# Editing a helical minibinder against a DHHA1 domain-containing protein

An arginine stands out on one strand of this site, a long, charged side chain among alanines, glycines and serines. It belongs to the target, a DHHA1 domain-containing protein from Candidatus Nanohaloarchaea. All structures and binding outcomes described here were computed, and none was measured.

Target sequence: MQDEFNEVMDNYENEREIDREKMIIFFELESDFNITSSISTNMSTKTPDWIHLVIQKDEEANISARCQSGRVDLGKLMRKALPEEAVENGAEAGGHAKAAGASMDIEYLDEFKDNFTEIVD

Starting minibinder, 93 residues: SEKRERRRRNFAINMAYQYIMDFILAVMRYLEARDSEEATEEEVAAAGAAVVATYEAALSYFEENLNPEDSERASRVMAEKLAQSLRRYRRRQ

Computed backbone of the complex, before any changes:
């Protein structure tokens, strides 16, 4: 776990996706989902106004989101960004303003990311 | 369905880990405030209150949203992450 976390963080700077206008960072990985919250917490402490989405991918996308300043309500945004078809197929989203999660079939991830980016001010 | 139930369980576990990290973060902020020459007594007390509040929120979440097996595992993970974070903090001192 510690070695896996360190390997993931070594790749972070090169593999993260950044939307500078909306202040969103996406970071996708295939590791065990139990480290996603540790990664999102580490990232968000350094840049509290940025929205950090750490996305664990396999057959499903499992997302941990944090925005420590609270400039947005992540629980509401995560729910609003879910594609309607994903919800019909059992997608889940929820949480509170500063930390939230979502889970969906992997095929809906790209649409979710587009929706999320569009609705963030 | 079995897939939907599995997703709900995994989602609940993922959210539990978010609560765990809220608690760990609160503990680290408290230690920094306690050891700071610049923090006021009020700031230290507020940071301490946040530790208690986040701990209680995590335990409440485990009880309300996780089955007993997952709740016990989440509690062990919380203790392990706390111990790891405390060791890192001590090394930086």
């Amino acid at each position: 776990m510690q070695d896996e976390f360190n390997e993931v963080m070594d790749n972070y700077e090169n593999e993260r996706e950044i939307d500078r206008e909306k202040m969103i960072i996406f970071f996708e990985l295939e590791s065990d989902f139990n480290i996603t919250s540790s990664i999102s917490t580490n990232m968000s402490t350094k840049t509290p106004d940025w929205i950090h989405l750490v996305i664990q991918k396999d057959e499903e996308a499992n997302i941990s989101a944090r925005c420590q300043s609270g400039r947005v309500d992540l629980g509401k945004l995560m729910r609003k960004a879910l594609p309607e078809e994903a919800v019909e197929n059992g997608a889940e989203a929820g949480g509170h303003a500063k930390a939230a999660g979502a889970s969906m079939d992997i095929e809906y991830l790209d649409e979710f990311k587009d929706n999320f980016t569009e609705i963030v001010d | 369905s079995e897939k939907r139930e599995r997703r709900r369980r995994n989602f609940a576990i993922n959210m539990a880990y978010q609560y765990i990290m809220d608690f760990i973060l609160a503990v680290m902020r408290y230690l920094e405030a306690r050891d700071s020459e610049e923090a006021t007594e009020e700031e230290v007390a507020a940071a301490g209150a946040a530790v208690v509040a986040t701990y209680e929120a995590a335990l409440s979440y485990f009880e309300e949203n996780l089955n007993p097996e997952d709740s016990e595992r989440a509690s062990r993970v919380m203790a392990e992450k706390l111990a790891q974070s405390l060791r890192r903090y001590r090394r930086r001192q």

The binder met the target mainly through helix 1. Its basic N-terminal end faced target Glu60, Glu92 and Asp105, its middle crossed the strands, and its Gln18 and Asp22 met that arginine, Arg66. From helix 3, binder Lys81 reached target Ser38. Each mutant was made from the best design so far, called the reference.

## Gln84→Arg

Binder Gln84, on helix 3, had no lasting contact with the target. The mutant scored above the starting design and became the reference. Arg84 only grazed target Gln2, while binder Gln18 gained a hydrogen bond to target Ser64. These small changes do not readily explain the gain.

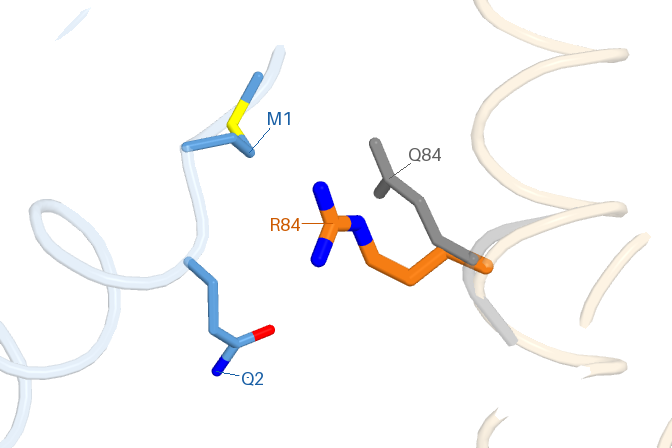
Gln84→Arg, with the old side chain in gray, the new one in orange, and target Met1 and Gln2 in blue. Throughout, dashed lines are the polar contacts of just the one model drawn; the discussion ignores those that don't recur across predictions.

## Arg7→Leu

Arg7, early in binder helix 1, formed salt bridges with target Glu60 and Asp105. It also hydrogen-bonded to target Ser103 and the backbone of Asn89 and Gly90, and lay against Met104.

The mutant ranked better, and the edit was kept. Leu7 nestled among target Glu60, Gly90, Ser103 and Met104, while binder Arg4 and Arg6 settled against target Gly90 and Glu60, respectively. A compact nonpolar side chain may suit this patch because exposed salt bridges often repay little of the cost of ordering and desolvating an arginine.

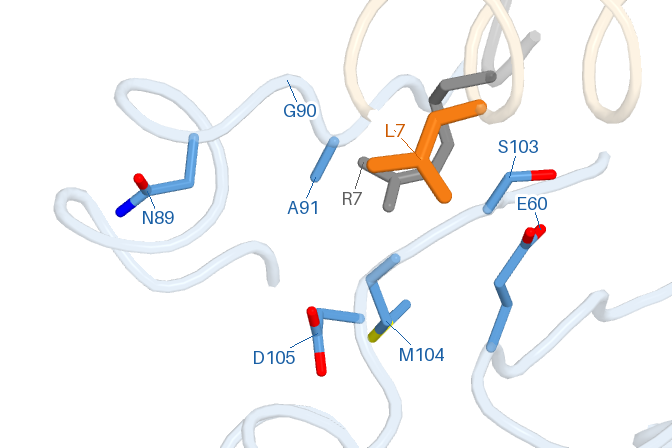
Arg7→Leu among target Glu60, Gly90, Ser103, Met104 and Asp105.

## Phe11→Asn + Gln18→Leu

On binder helix 1, Phe11 covered target Glu92, Ala93, Gly94, Gly101 and Ala102. Binder Gln18 hydrogen-bonded to target Arg66 and the backbone of Ala65 and Ala100.

This mutant was expected to be a weaker binder and was set aside. Asn11 bonded to the backbone of target Ala102 but left Ala93 and the glycines uncovered. Leu18 touched target Ala99 and Ala100, retaining only its backbone hydrogen bond to Arg66. Lost ring packing, lost polar bonds or both could account for the drop.

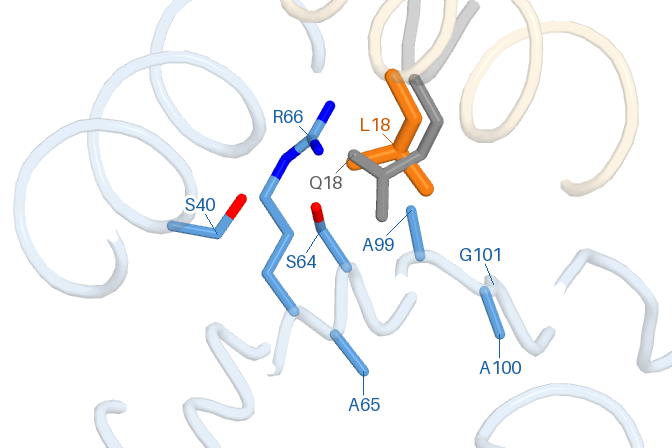
Gln18→Leu with target Ala65, Arg66, Ala99 and Ala100.

## Ala74→Leu

Binder Ala74 sat on helix 3 without a regular target partner. The mutant ranked about level with the reference and was not kept. Leucine found no partner either, so the added bulk probably fell outside the interface.

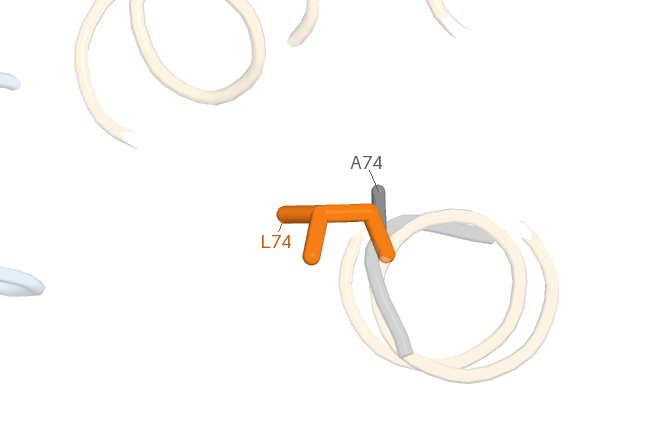
Ala74→Leu, with no target residue near enough to draw.

## Asn14→Asp

Binder Asn14, a helical turn beyond Phe11, hydrogen-bonded to target Ser64 and the backbone of Ile63. The mutant scored far below the reference and was discarded.

Asp14 bonded to target Thr36 and Ser64, but the backbone bond disappeared, and binder Tyr17 lost touch with target Phe33. The likely trouble was a charge in a sheltered spot: a carboxylate is costly to strip of water and cannot donate a hydrogen bond to a backbone carbonyl.

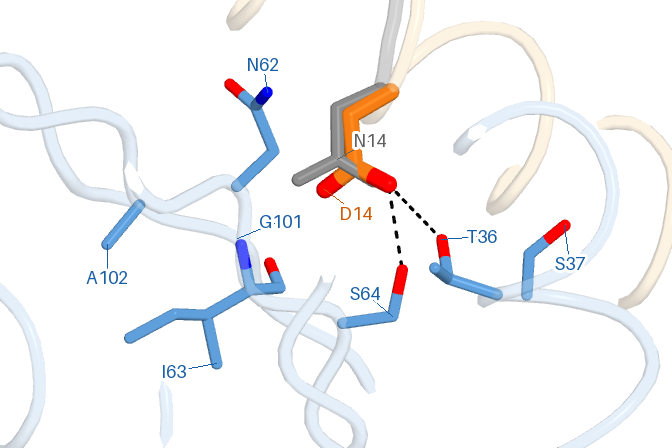
Asn14→Asp beside target Thr36, Ile63 and Ser64.

## Asn14→Ile + Met21→Asp

In the reference, binder Asn14 still held its bonds to target Ile63 and Ser64. Met21, two turns along helix 1, rested on target Ser37, Ser38 and Thr41. The pair ranked better, and both edits were carried forward.

Ile14 fitted against target Phe33, Asn62 and Ile63, and Asp21 hydrogen-bonded to target Ser37 and Thr41. Binder Asn10 also shifted its hydrogen bond from target Glu60 to Asn62. Plausibly, isoleucine suited a partly nonpolar recess and aspartate suited the hydroxyls of the target helix, but neither edit was tested alone.

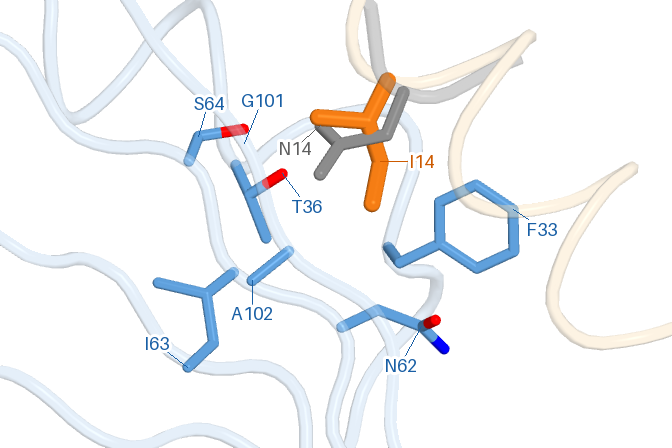
Asn14→Ile with target Phe33, Asn62, Ile63 and Ser64.

## Asp22→Trp

Asp22 on binder helix 1 formed a salt bridge with target Arg66. With tryptophan there, the design ranked far worse, and the reference stood.

The indole leaned on target His96, but the salt bridge was gone, as was the bond from binder Gln18's backbone to target Arg66. Binder Asp21 and Leu25 also lost their packing against target Thr41. The edit probably both deprived the arginine of its countercharge and disturbed the seating of the helix.

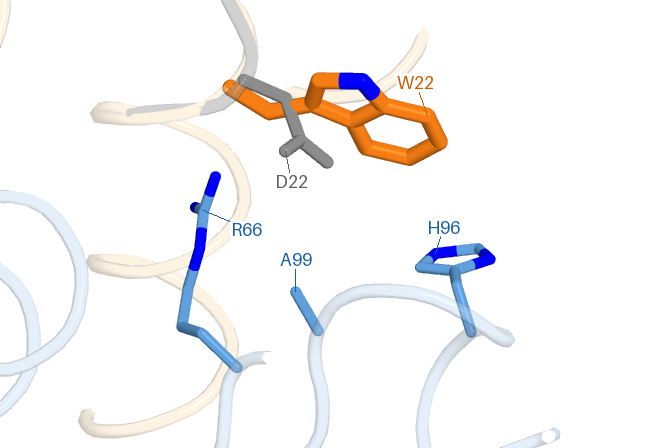
Asp22→Trp near target Arg66, His96 and Ala99.

## Phe11→Asn + Lys81→Arg

Binder Phe11 lay across the target's alanine- and glycine-rich strands, while Lys81 on helix 3 hydrogen-bonded to target Ser38. The mutant scored below the reference and was dropped.

Arg81 kept that bond and added one to the backbone of target Asn34. Asn11 again bonded to the target backbone while giving up Ala93, Gly94 and Gly101. Both mutants carrying Asn11 had fallen, which cast suspicion on the missing ring without isolating it.

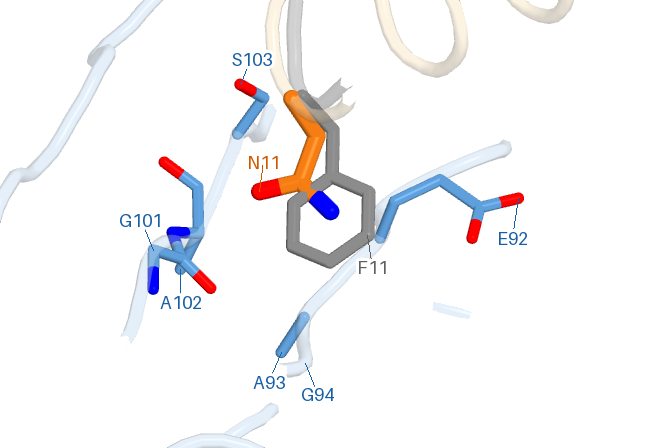
Phe11→Asn over target Glu92, Ala93, Gly94, Gly101 and Ala102.

## Arg29→Tyr

Further along binder helix 1, Arg29 just brushed target Gln68. The ranking hardly moved, and arginine stayed. Tyr29 made no persistent contact, suggesting that this edge of the site contributed little.

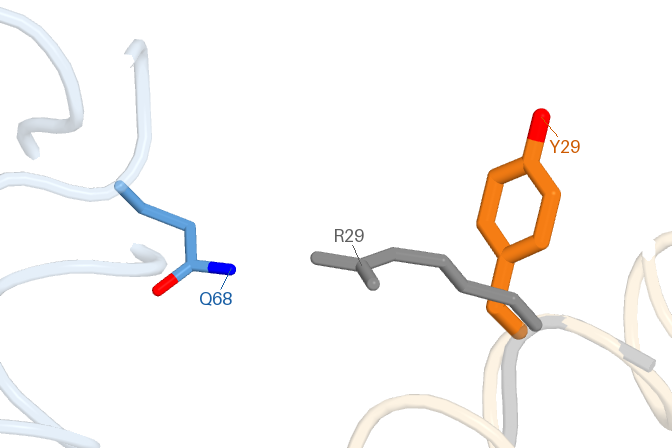
Arg29→Tyr near target Gln68.

## Gln18→Leu + Asp21→Ser

Binder Gln18 hydrogen-bonded to target Ser37, Arg66 and the backbone of Ala65 and Ala100. Binder Asp21 bonded to target Ser37 and Thr41. The prediction was for a weaker binder, so neither edit was kept.

Ser21 preserved the aspartate's hydrogen-bond partners, whereas Leu18 lay against target Ala99 and Ala100 without any of the amide's bonds. That points to position 18 as the likelier cause, although removing the charge at 21 may also have mattered.

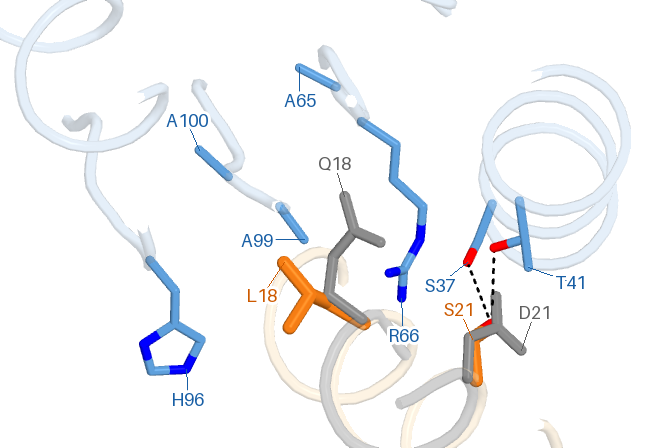
Gln18→Leu + Asp21→Ser with target Ser37, Thr41, Ala65, Arg66 and Ala100.

## Gln18→Pro

Besides its side-chain bonds, binder Gln18 touched target Ala99 and engaged Arg66 through its own backbone. The proline mutant scored far below the reference and was rejected.

Pro18 kept only the contact with target Ala99. Binder Tyr17 and Asp21 lost their hydrogen bonds to target Ser37, and a new salt bridge from Asp21 to target Arg66 did not make up the difference. Proline lacks a backbone NH, so it probably strained the helix as well as removing the polar network.

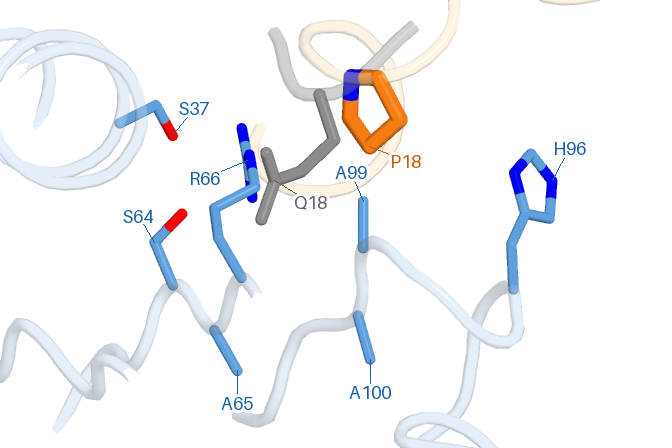
Gln18→Pro among target Ser37, Ala65, Arg66, Ala99 and Ala100.

## Arg6→Lys

Near the start of binder helix 1, Arg6 lay against target Glu60 in a salt bridge. The mutant scored about the same and was not adopted. Lys6 made the same contacts, so either positive side chain seemed to serve.

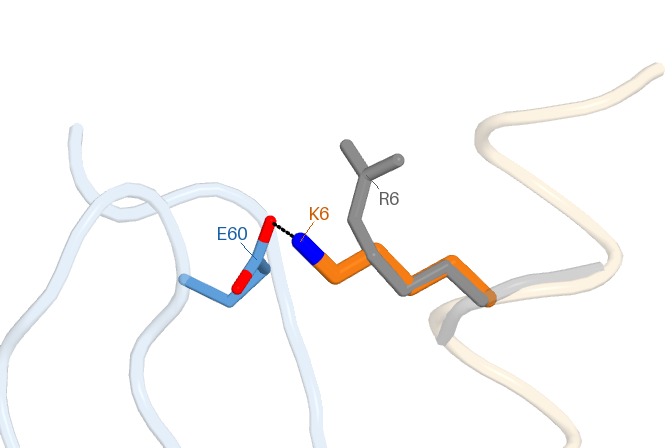
Arg6→Lys beside target Glu60.

## Arg87→Glu

Binder Arg87, on helix 3, did not consistently reach the target. Reversing its charge left the ranking essentially unchanged, and the reference was retained. Glu87 was equally unengaged, which probably explains the indifference.

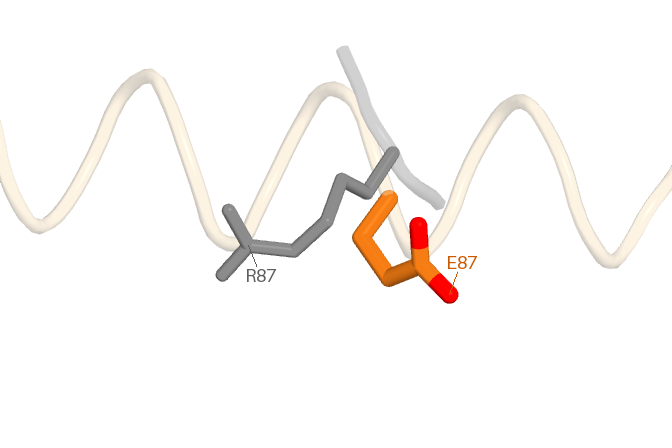
Arg87→Glu, with no target residue within drawing distance.

## Lys3→Tyr + Arg8→His

At the binder's N-terminal end, Lys3 formed a salt bridge with target Asp105, and Arg8 made glancing contact with target Glu92. This mutant ranked alongside the reference and was not taken forward.

Tyr3 and His8 each lay against the same acid as before and hydrogen-bonded to it, and binder Arg6 gained a salt bridge to target Glu59. The new interactions may simply have been worth about as much as the old.

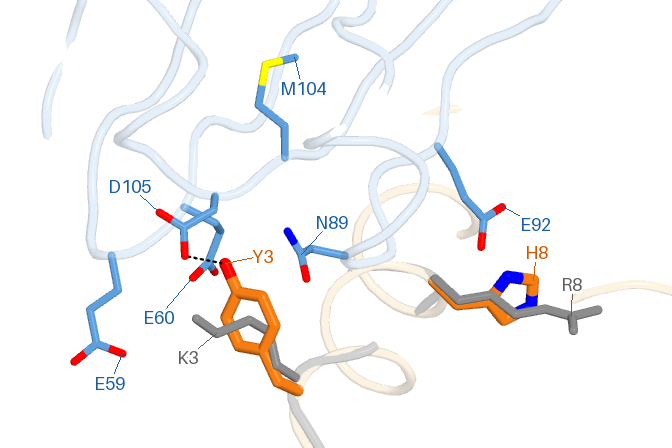
Lys3→Tyr + Arg8→His with target Glu59, Glu60, Glu92 and Asp105.

## Arg34→Lys

Binder Arg34 lay at the far end of helix 1, with no stable target contact. The mutant was expected to bind about as well as the reference, which stayed in place. Lys34 also remained clear of the target, and a conservative swap there presumably changed little.

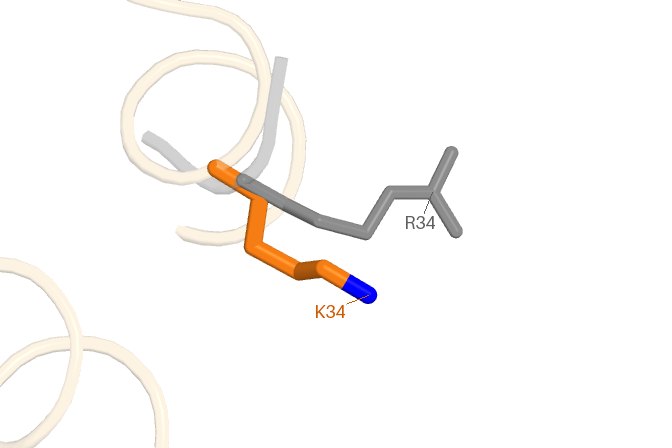
Arg34→Lys, with no target residue close enough to appear.

## Phe11→Ala

The ring of binder Phe11 spanned target Glu92 to Gly94, along with Gly101 and Ala102. The mutant ranked worse and was not kept.

Ala11 only skimmed target Glu92 and Ser103. This single edit isolated the ring's contribution. Glycines and alanines leave a strand surface open, and a broad side chain is probably needed to reach and cover it.

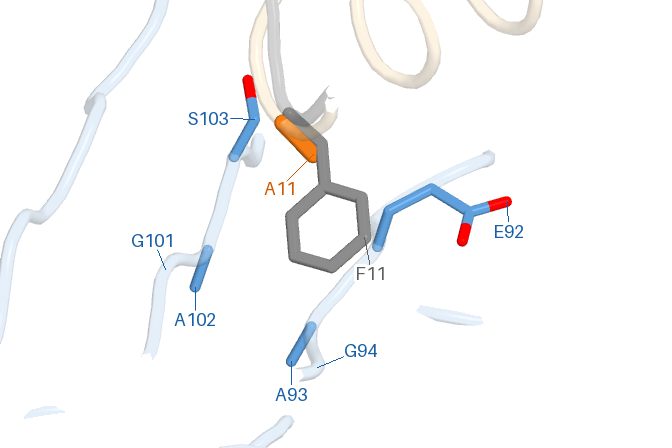
Phe11→Ala over target Glu92, Gly94, Gly101, Ala102 and Ser103.

## Gln84→Arg + Arg7→Leu + Asn14→Ile + Met21→Asp

The best design overall carried these four edits. It ranked far better than the start, and its interface was predicted with confidence.

Final sequence: SEKRERLRRNFAIIMAYQYIDDFILAVMRYLEARDSEEATEEEVAAAGAAVVATYEAALSYFEENLNPEDSERASRVMAEKLARSLRRYRRRQ

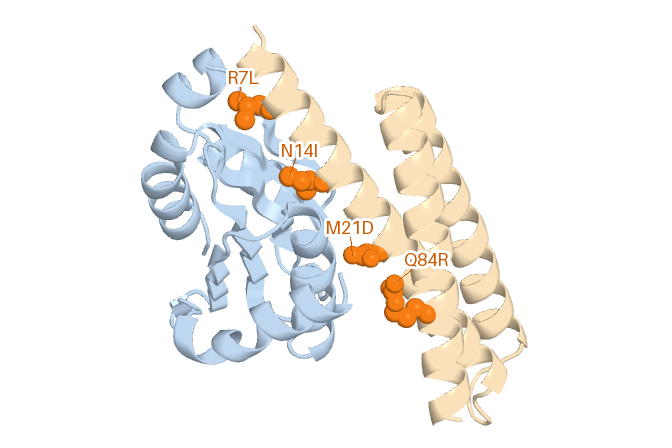
The whole final complex, with the target in pale blue, the binder in pale orange and the side chains that differ from the start as orange spheres.

## What this target wants from a binder

The predictions favored a helix with a nonpolar stretch followed by a polar one. In the first, binder position 7 preferred leucine to arginine despite the acids nearby, and position 11 did best with an aromatic ring over the target's glycine-rich strands. Position 14 accommodated isoleucine beside target Phe33, a gain seen only together with aspartate at 21.

In the polar stretch, the favored binder had glutamine at 18 to bond with the target backbone and Arg66, a small hydrogen-bonding residue at 21 facing target Ser37 and Thr41, and aspartate at 22 to pair with Arg66. Binder Arg84 also helped, for no clear structural reason.

The predictions argued most strongly against aspartate at binder position 14, proline at 18 and tryptophan at 22. Shrinking Phe11 was also unfavorable, as were both pairs containing Leu18. The edits tried at binder positions 3, 6, 8, 29, 34, 74 and 87 made little difference, so these appear to offer the most freedom.